Editing an antibody Fv against EutQ

The target was the ethanolamine utilization protein EutQ from Alphaproteobacteria. All structures and outcomes here were computed, and none was tested at the bench.

Target sequence: MTKTTPARVVPFDQLDFAPRFDYGHMAKVTEVIGGGDGSLLGTGFGRFENAEIPWTVKYDEVLLVLEGEVTVRTAEGDLTAAPRDCIWLPNGTELTYIAESALVFYAIQPTNWAEE

Starting design: VH: QVQLQESGPGLVKPSETLSLTCTVSGGSVSRRLVDWGWIRQPPGKGLEWIGSIFALDTTDYNPSLKSRVTISVDTSKNQFSLKMNSMTAADTAVYYCARSLEPKNPHGLFGEITAFAYWGQGTLVTVSS VL: QSALTQPPSVSGAPGQRVAISCTGSSANVGKGTAVHWYQQLPRTAPKLLIYGDDKRPSGVPDRFSGSQSGTSASLVITGLQPEDEADYFCQSTEPSLKAIVFGTGTKVTVL

Here is the predicted structure of the unmutated complex.
């Protein structure tokens, strides 16, 4: 069990965005708080550039748009969010993240969704 | 040392259903950050992706085959399987099972690498009367 | 959907450089999804050679390299050796179809 880290400020300017696996040209991601802090709440920032990323959400997810515009395309239609809007994406949602240029804050639960 | 081994019939009659099983050893089929895939190769031809299952629950198929393909996982036997209906001579091929590379530090959003790092040896399936 | 286009064959003498192109479209490689490469020796299963455009798995010699630009990717083999005689396949994805797409394959012949 990872020990819970103490309360602290995580300065945005010190975060290091990294390309996100197969989608590294479309998305760079940086973690703020997650499993390494002993938390089931996973948070971080995502930077999208010319993104079209299909995914089925494996956790409960909220996106807060900070810059630009994000569209989440679902079978029921498009959900478009501008800065300061939030998008709610419950576990199991089939979607595509679409953005020309955007910065988001994400929160997911549980952050250890990929562990058995 | 994950190892994959295909099993199933080498001969299938036209219009019948192909059923193949991939037995996983040296690792678990329950790994959630990998694609478990089926790929085929007609003799002397290139590779064609049939479909994959990711995270035990998300299945994607080649659009040209989607109507007749089903991929499933049996965690109790550490296996995943392919069913393909309505076989024809054009479906004669070597069938491979494969597992994708597992990303390091996968915490956070969407986390897959679709590169197939582990392959079975392949099994020839011939469709003939 | 359409396979990624590769030349059917390329050849080179031992010690030389060969390059294999992998041409897709704006719907796959041109979207900037990662390109992966496989080597297939005769009568064997494919082996992952390059992933994430330019990364080598453990055990792959550094004479193999990959790159991607626009709608195309390239695999380069320097210092060509007789054991490099094989078929080579690229792979990418087409996000709108949630589909994995392989290239048509290239036979490398060592003269």
């Amino acid at each position: 069990m990872t020990k819970t880290t103490p309360a602290r400020v995580v300065p945005f300017d010190q975060l290091d965005f990294a390309p996100r696996f197969d989608y590294g040209h479309m998305a760079k991601v940086t973690e703020v708080i997650g499993g390494g802090d002993g938390s089931l709440l996973g948070t971080g920032f995502g930077r999208f550039e010319n993104a079209e990323i299909p995914w089925t959400v494996k956790y409960d997810e909220v996106l807060l748009v900070l810059e630009g515009e994000v569209t989440v395309r679902t079978a029921e239609g498009d959900l478009t969010a501008a800065p300061r809007d939030c998008i709610w994406l419950p576990n199991g949602t089939e979607l595509t993240y679409i953005a020309e240029s955007a910065l988001v804050f994400y929160a997911i639960q549980p952050t250890n969704w990929a562990e058995e | 040392q994950v190892q994959l081994q295909e099993s199933g019939p080498g001969l299938v009659k036209p219009s019948e259903t192909l059923s193949l099983t991939c037995t996983v050893s040296g690792g678990s089929v329950s790994r959630r950050l990998v694609d478990w895939g089926w790929i085929r190769q007609p003799p002397g031809k290139g590779l064609e992706w049939i479909g994959s299952i990711f995270a035990l629950d998300t299945t994607d198929y080649n659009p040209s085959l989607k109507s007749r393909v089903t991929i499933s996982v049996d965690t109790s036997k550490n296996q995943f399987s392919l069913k393909m209906n309505s076989m024809t001579a054009a479906d004669t091929a070597v069938y491979y099972c494969a597992r994708s590379l597992e990303p390091k530090n996968p915490h956070g959003l969407f986390g897959e690498i679709t590169a197939f790092a582990y392959w079975g040896q392949g099994t020839l399936v011939t469709v003939s009367s | 959907q359409s396979a990624l286009t590769q030349p059917p064959s390329v050849s080179g003498a031992p010690g030389q450089r060969v390059a294999i192109s992998c041409t897709g479209s704006s719907a796959n490689v041109g979207k900037g999804t990662a390109v992966h490469w496989y080597q297939q020796l005769p009568r064997t299963a494919p082996k992952l050679l390059i992933y994430g455009d330019d990364k080598r798995p453990s055990g792959v010699p550094d004479r193999f390299s990959g790159s991607q630009s626009g709608t195309s990717a390239s695999l380069v083999i320097t210092g060509l050796q007789p054991e490099d005689e094989a078929d080579y396949f690229c792979q990418s994805t087409e996000p709108s179809l949630k589909a994995i797409v392989f290239g048509t394959g290239t036979k490398v012949t060592v003269l």

Residues are numbered sequentially along each chain, and those marked heavy or light belong to the antibody. CDR-H3 formed the centre of the starting interface, with heavy Phe110 among target Arg20, Ala27, Phe48, Ile53, Trp55 and Tyr97. Heavy Glu112 and Thr114 and light Ala34 and His36 hydrogen-bonded to target Asp22, while CDR-H2 met target Lys58. Each mutant was built from and compared with the working design, the best so far.

The first mutant, light Ala34Pro with light Ser96Gln, was predicted to weaken binding. Light Ala34 had shared a backbone hydrogen bond with target Asp22. Proline, which has no amide hydrogen, only rested against it, and the bond from light His36 disappeared too. Light residue 96 merely grazed target Glu52 in either form, making the proline the likelier cause.

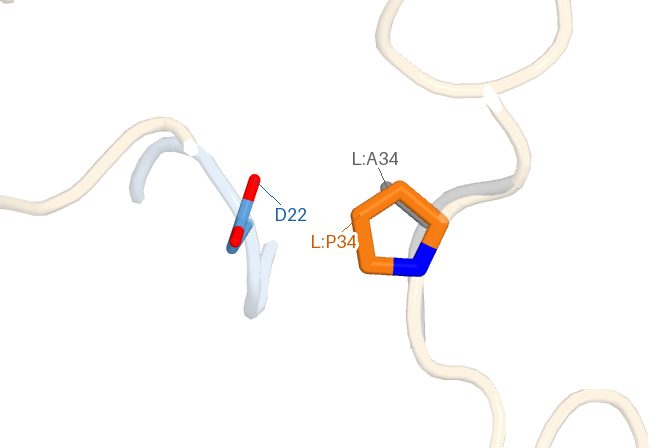
Light Ala34Pro beside target Asp22, with the old side chain gray, the new one orange and the target blue. The close-ups each come from a single predicted structure, whose polar contacts are dashed; the text counts only contacts that most of the models share.

Heavy Phe54Gln, Gly108Gln and Phe110Val with light Pro95Tyr were strongly disfavored by the calculation. The mutant could not be placed reliably, so its contacts were unknown. Heavy Phe54 had lain against target Trp55 and Lys58, and valine was probably too small for the pocket around heavy Phe110, but no single edit could be blamed.

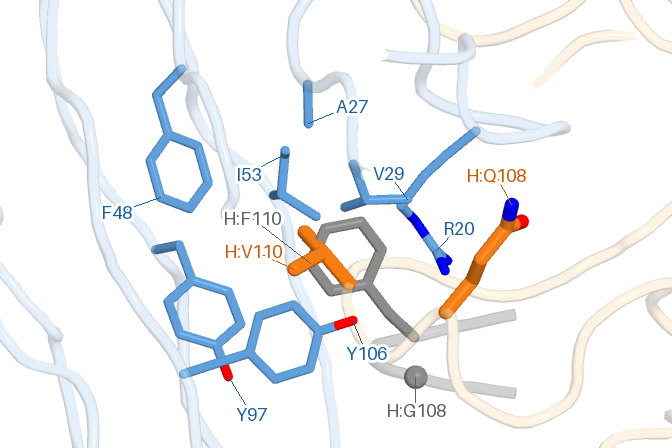
Heavy Phe110Val and Gly108Gln with target Arg20, Phe48, Ile53, Tyr97 and Tyr106.

Light Gly32Lys with light His36Val was predicted to weaken binding greatly, and its placement was also uncertain. Valine could not replace the histidine's hydrogen bond to target Asp22, and lysine may have crowded the spot where glycine had skimmed target Asp22 and His25.

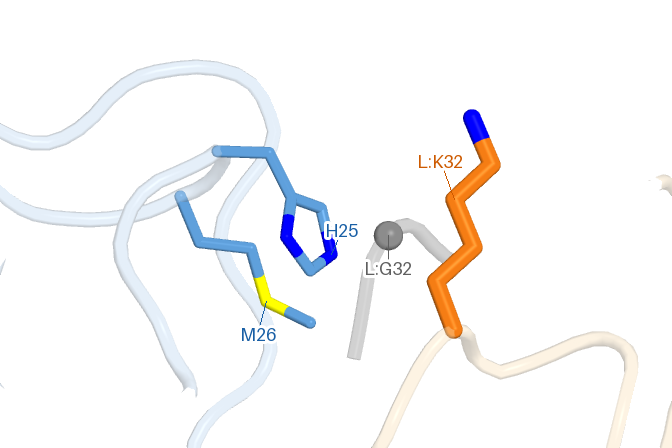
Light Gly32Lys near target His25 and Met26.

The calculation favored heavy Arg32Lys and Glu112Gln combined with light Thr33Tyr and Thr93Leu. Light Tyr33 kept the threonine's contact with target Tyr23, reached Met26 and hydrogen-bonded to the Glu52 backbone. Light Leu93 also met target Tyr23, where threonine had only brushed Asp22. Heavy Gln112 kept its backbone bond to target Asp22 and touched Trp55, while heavy Lys32 stayed against target Ala114. Fuller coverage of this hydrophobic patch plausibly outweighed lost contacts with target Tyr59 and Pro54. All four edits entered the working design.

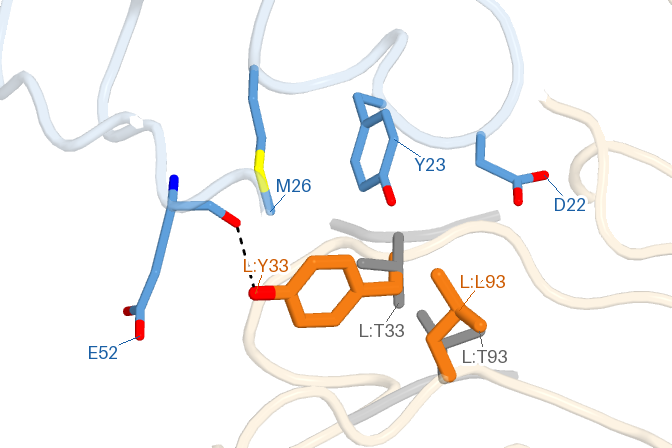
Light Thr33Tyr and Thr93Leu with target Asp22, Tyr23, Met26 and Glu52.

Heavy Asp60Asn with heavy Gly111Pro was predicted to strengthen binding, and both edits were kept. Heavy residue 60 had no lasting contact in either form. Glycine had hardly reached target Phe21 and Trp55, whereas the proline ring sat against both. It probably added nonpolar contact and may have stiffened the loop, though it was not tested alone.

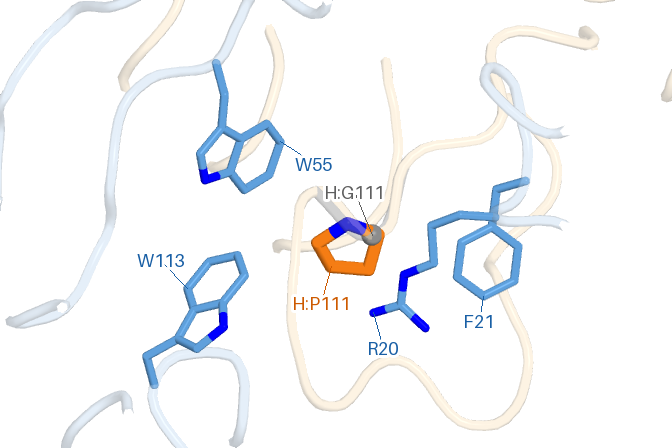
Heavy Gly111Pro among target Arg20, Phe21, Trp55 and Trp113.

Next came heavy Lys32Arg, Gly108Ala, Pro111Gly and Gln112Val, which the calculation strongly disfavored. Heavy Ala108 reached target Tyr106, and heavy Val112 kept the backbone bond to target Asp22. However, restoring glycine at heavy 111 gave up the packing on target Phe21 and Trp55, and heavy Arg32 sat only loosely by target Ala114. Losing the proline was a plausible contributor.

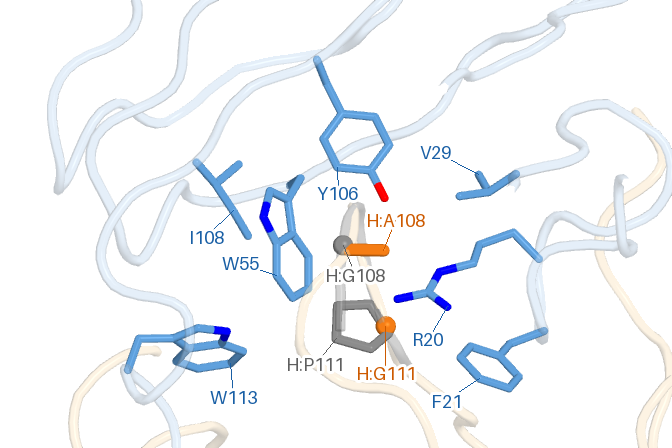
Heavy Gly108Ala and Pro111Gly with target Phe21, Trp55, Tyr106 and Ile108.

A large predicted weakening followed heavy Phe54Pro, Gly108Ser, Phe110Arg and Ile113Asn. No dependable arrangement of the complex emerged. The edits removed side chains that had covered target Trp55 and Phe21, and put a positive charge in place of the ring that had filled a mostly nonpolar pocket beside target Arg20.

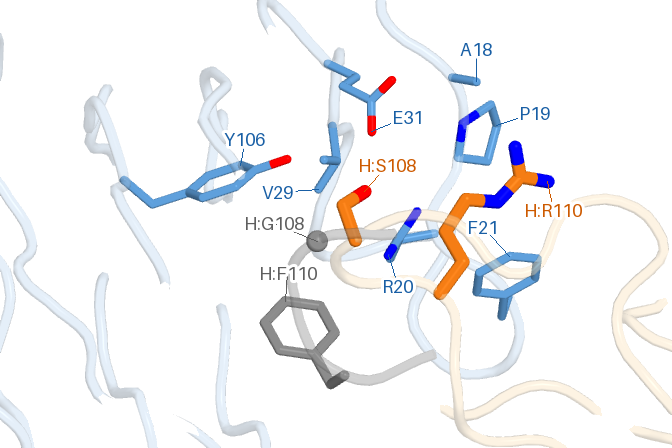
Heavy Phe110Arg and Gly108Ser, laid onto the earlier design's pose, near target Arg20, Phe21, Val29 and Tyr106.

Heavy Ser28Ala, Leu109Thr and Phe110Leu with light Leu93Ile were disfavored by the calculation. Heavy Leu110 still met target Arg20, Ile53, Trp55 and Tyr97 but fell short of Tyr23, Ala27 and Phe48, suggesting an underfilled pocket. Heavy Thr109 traded packing on target Tyr106 for a hydrogen bond to Tyr59. The other two edits changed little at the interface.

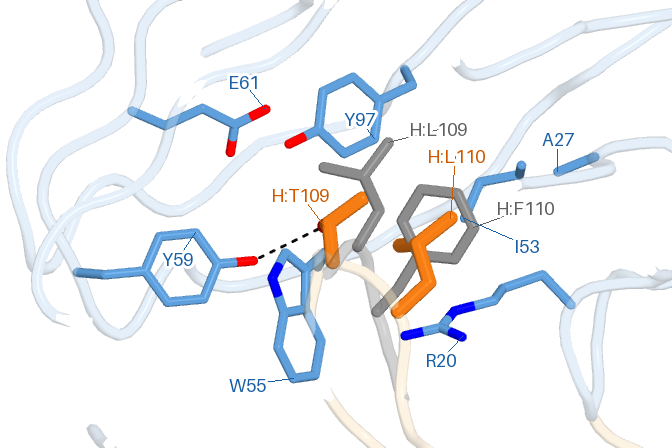
Heavy Phe110Leu and Leu109Thr with target Ala27, Ile53, Trp55, Tyr59 and Tyr97.

With heavy Ser30Asn and Phe110Gly, binding was predicted to weaken sharply. Heavy residue 30 stayed at the fringe by target Glu116, while glycine left the pocket essentially empty. That vacancy was the likely cause, and new contacts from heavy His107 did not make up for it.

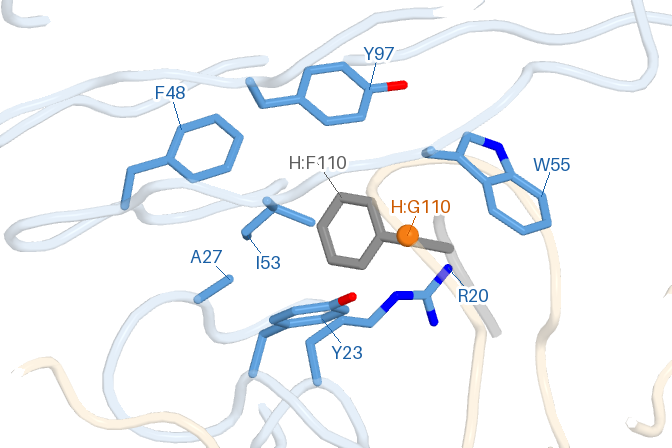
Heavy Phe110Gly amid target Arg20, Tyr23, Ala27, Phe48, Ile53, Trp55 and Tyr97.

Heavy Lys32Leu with heavy Gln112Val left predicted binding about the same, and the working design stood. Leucine lay against target Ala114 as lysine had. Valine preserved the backbone bond to target Asp22 and touched Tyr23 and Trp55. Both positions seemed to allow some freedom in the side chain.

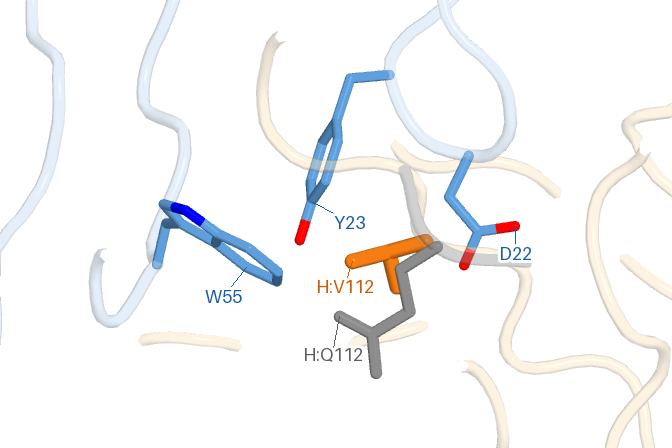
Heavy Gln112Val beside target Asp22, Tyr23 and Trp55.

Heavy His107Glu alone was favored by the calculation and joined the working design. Histidine had offered a backbone hydrogen bond to target Arg20. Glutamate kept it, lay against target Gly34 and Thr111, and hydrogen-bonded to Thr111 and the Gly35 backbone. A carboxylate is a good hydrogen-bond acceptor, and these bonds apparently outweighed the nearby negative charge of target Glu31.

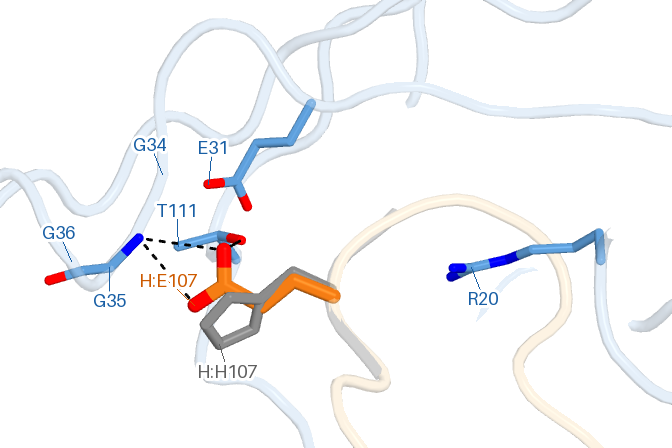
Heavy His107Glu with target Arg20, Glu31, Gly34, Gly35 and Thr111.

Heavy Asn105Pro with heavy Gln112Glu was predicted to weaken binding. Heavy Glu112 still touched target Trp55 but lost the backbone bond to Asp22. Heavy Pro105, like the asparagine, made only glancing contact, yet heavy Pro106 lost its bond to target Arg20 and heavy Glu107 its bond to target Thr111. Glutamate at heavy 112 had bonded to target Asp22 in the starting design, so a loop shift may have mattered more than charge.

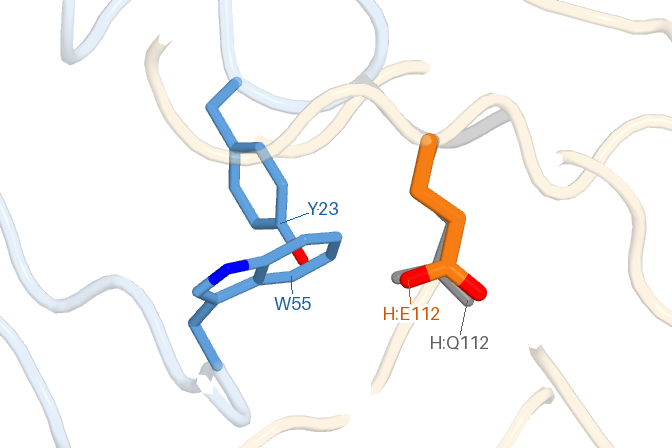
Heavy Gln112Glu near target Tyr23 and Trp55.

The calculation strongly disfavored heavy Ser28Asp, Ser30Val and Ile113Asp with light Lys98Leu. Heavy Ile113 had covered target Phe21, whereas aspartate lost that contact and brought a negative charge close to target Asp22. This was the likeliest problem, since heavy 28 and 30 were peripheral and light 98 remained against target Pro54.

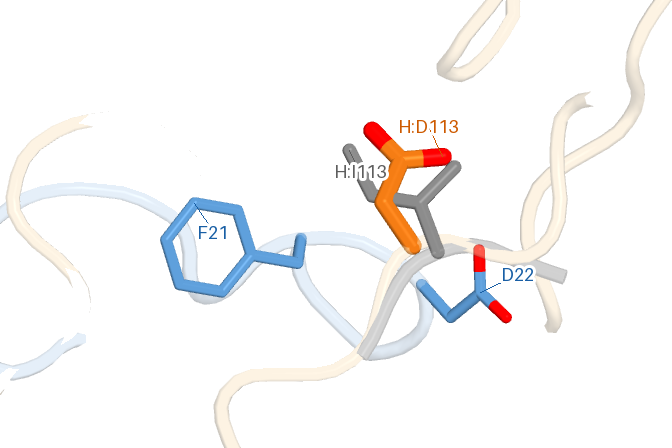
Heavy Ile113Asp beside target Phe21 and Asp22.

On its own, heavy Gln112Pro was predicted to weaken binding greatly. Proline still met target Trp55, but the backbone hydrogen bond to Asp22 was gone, and contacts with target Gly34, Asn50 and Lys58 lapsed elsewhere. Its missing amide hydrogen and restricted backbone probably explained why it fared so differently from valine.

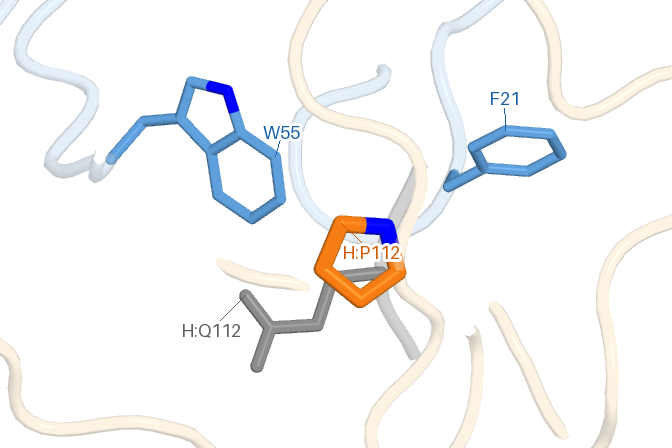
Heavy Gln112Pro near target Phe21 and Trp55.

The best design carried heavy Arg32Lys, Asp60Asn, His107Glu, Gly111Pro and Glu112Gln with light Thr33Tyr and Thr93Leu. The calculation favored it strongly over the start and placed its interface with confidence.

Final design: VH: QVQLQESGPGLVKPSETLSLTCTVSGGSVSRKLVDWGWIRQPPGKGLEWIGSIFALDTTNYNPSLKSRVTISVDTSKNQFSLKMNSMTAADTAVYYCARSLEPKNPEGLFPQITAFAYWGQGTLVTVSS VL: QSALTQPPSVSGAPGQRVAISCTGSSANVGKGYAVHWYQQLPRTAPKLLIYGDDKRPSGVPDRFSGSQSGTSASLVITGLQPEDEADYFCQSLEPSLKAIVFGTGTKVTVL

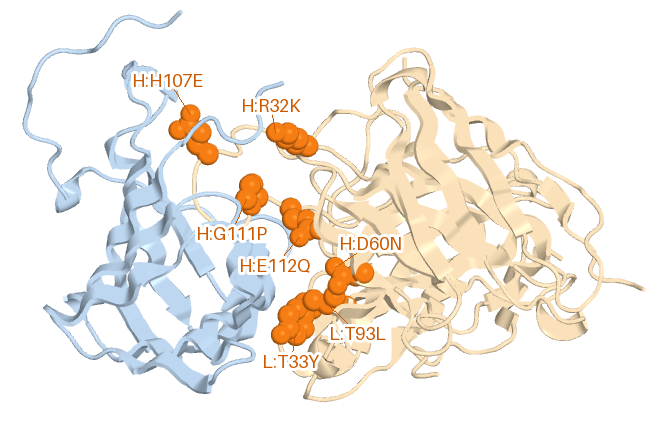
The whole final complex, with the target pale blue, the antibody pale orange and side chains that differ from the start as orange spheres.

Overall, the predictions favored a large aromatic side chain at heavy 110, filling the pocket lined by target Phe48, Ile53, Trp55 and Tyr97. They favored proline at heavy 111 and isoleucine at heavy 113 against target Phe21, and tyrosine at light 33 with leucine at light 93 around target Tyr23, although these were only changed alongside other edits. Glutamate at heavy 107, bonding to target Gly35 and Thr111, was the one gain shown in isolation. The favored designs also kept backbone hydrogen bonds to target Arg20 and Asp22. The changes to avoid were a smaller or charged residue at heavy 110, an acid at heavy 113, and proline at heavy 112 or light 34, where the backbone pairs with target Asp22.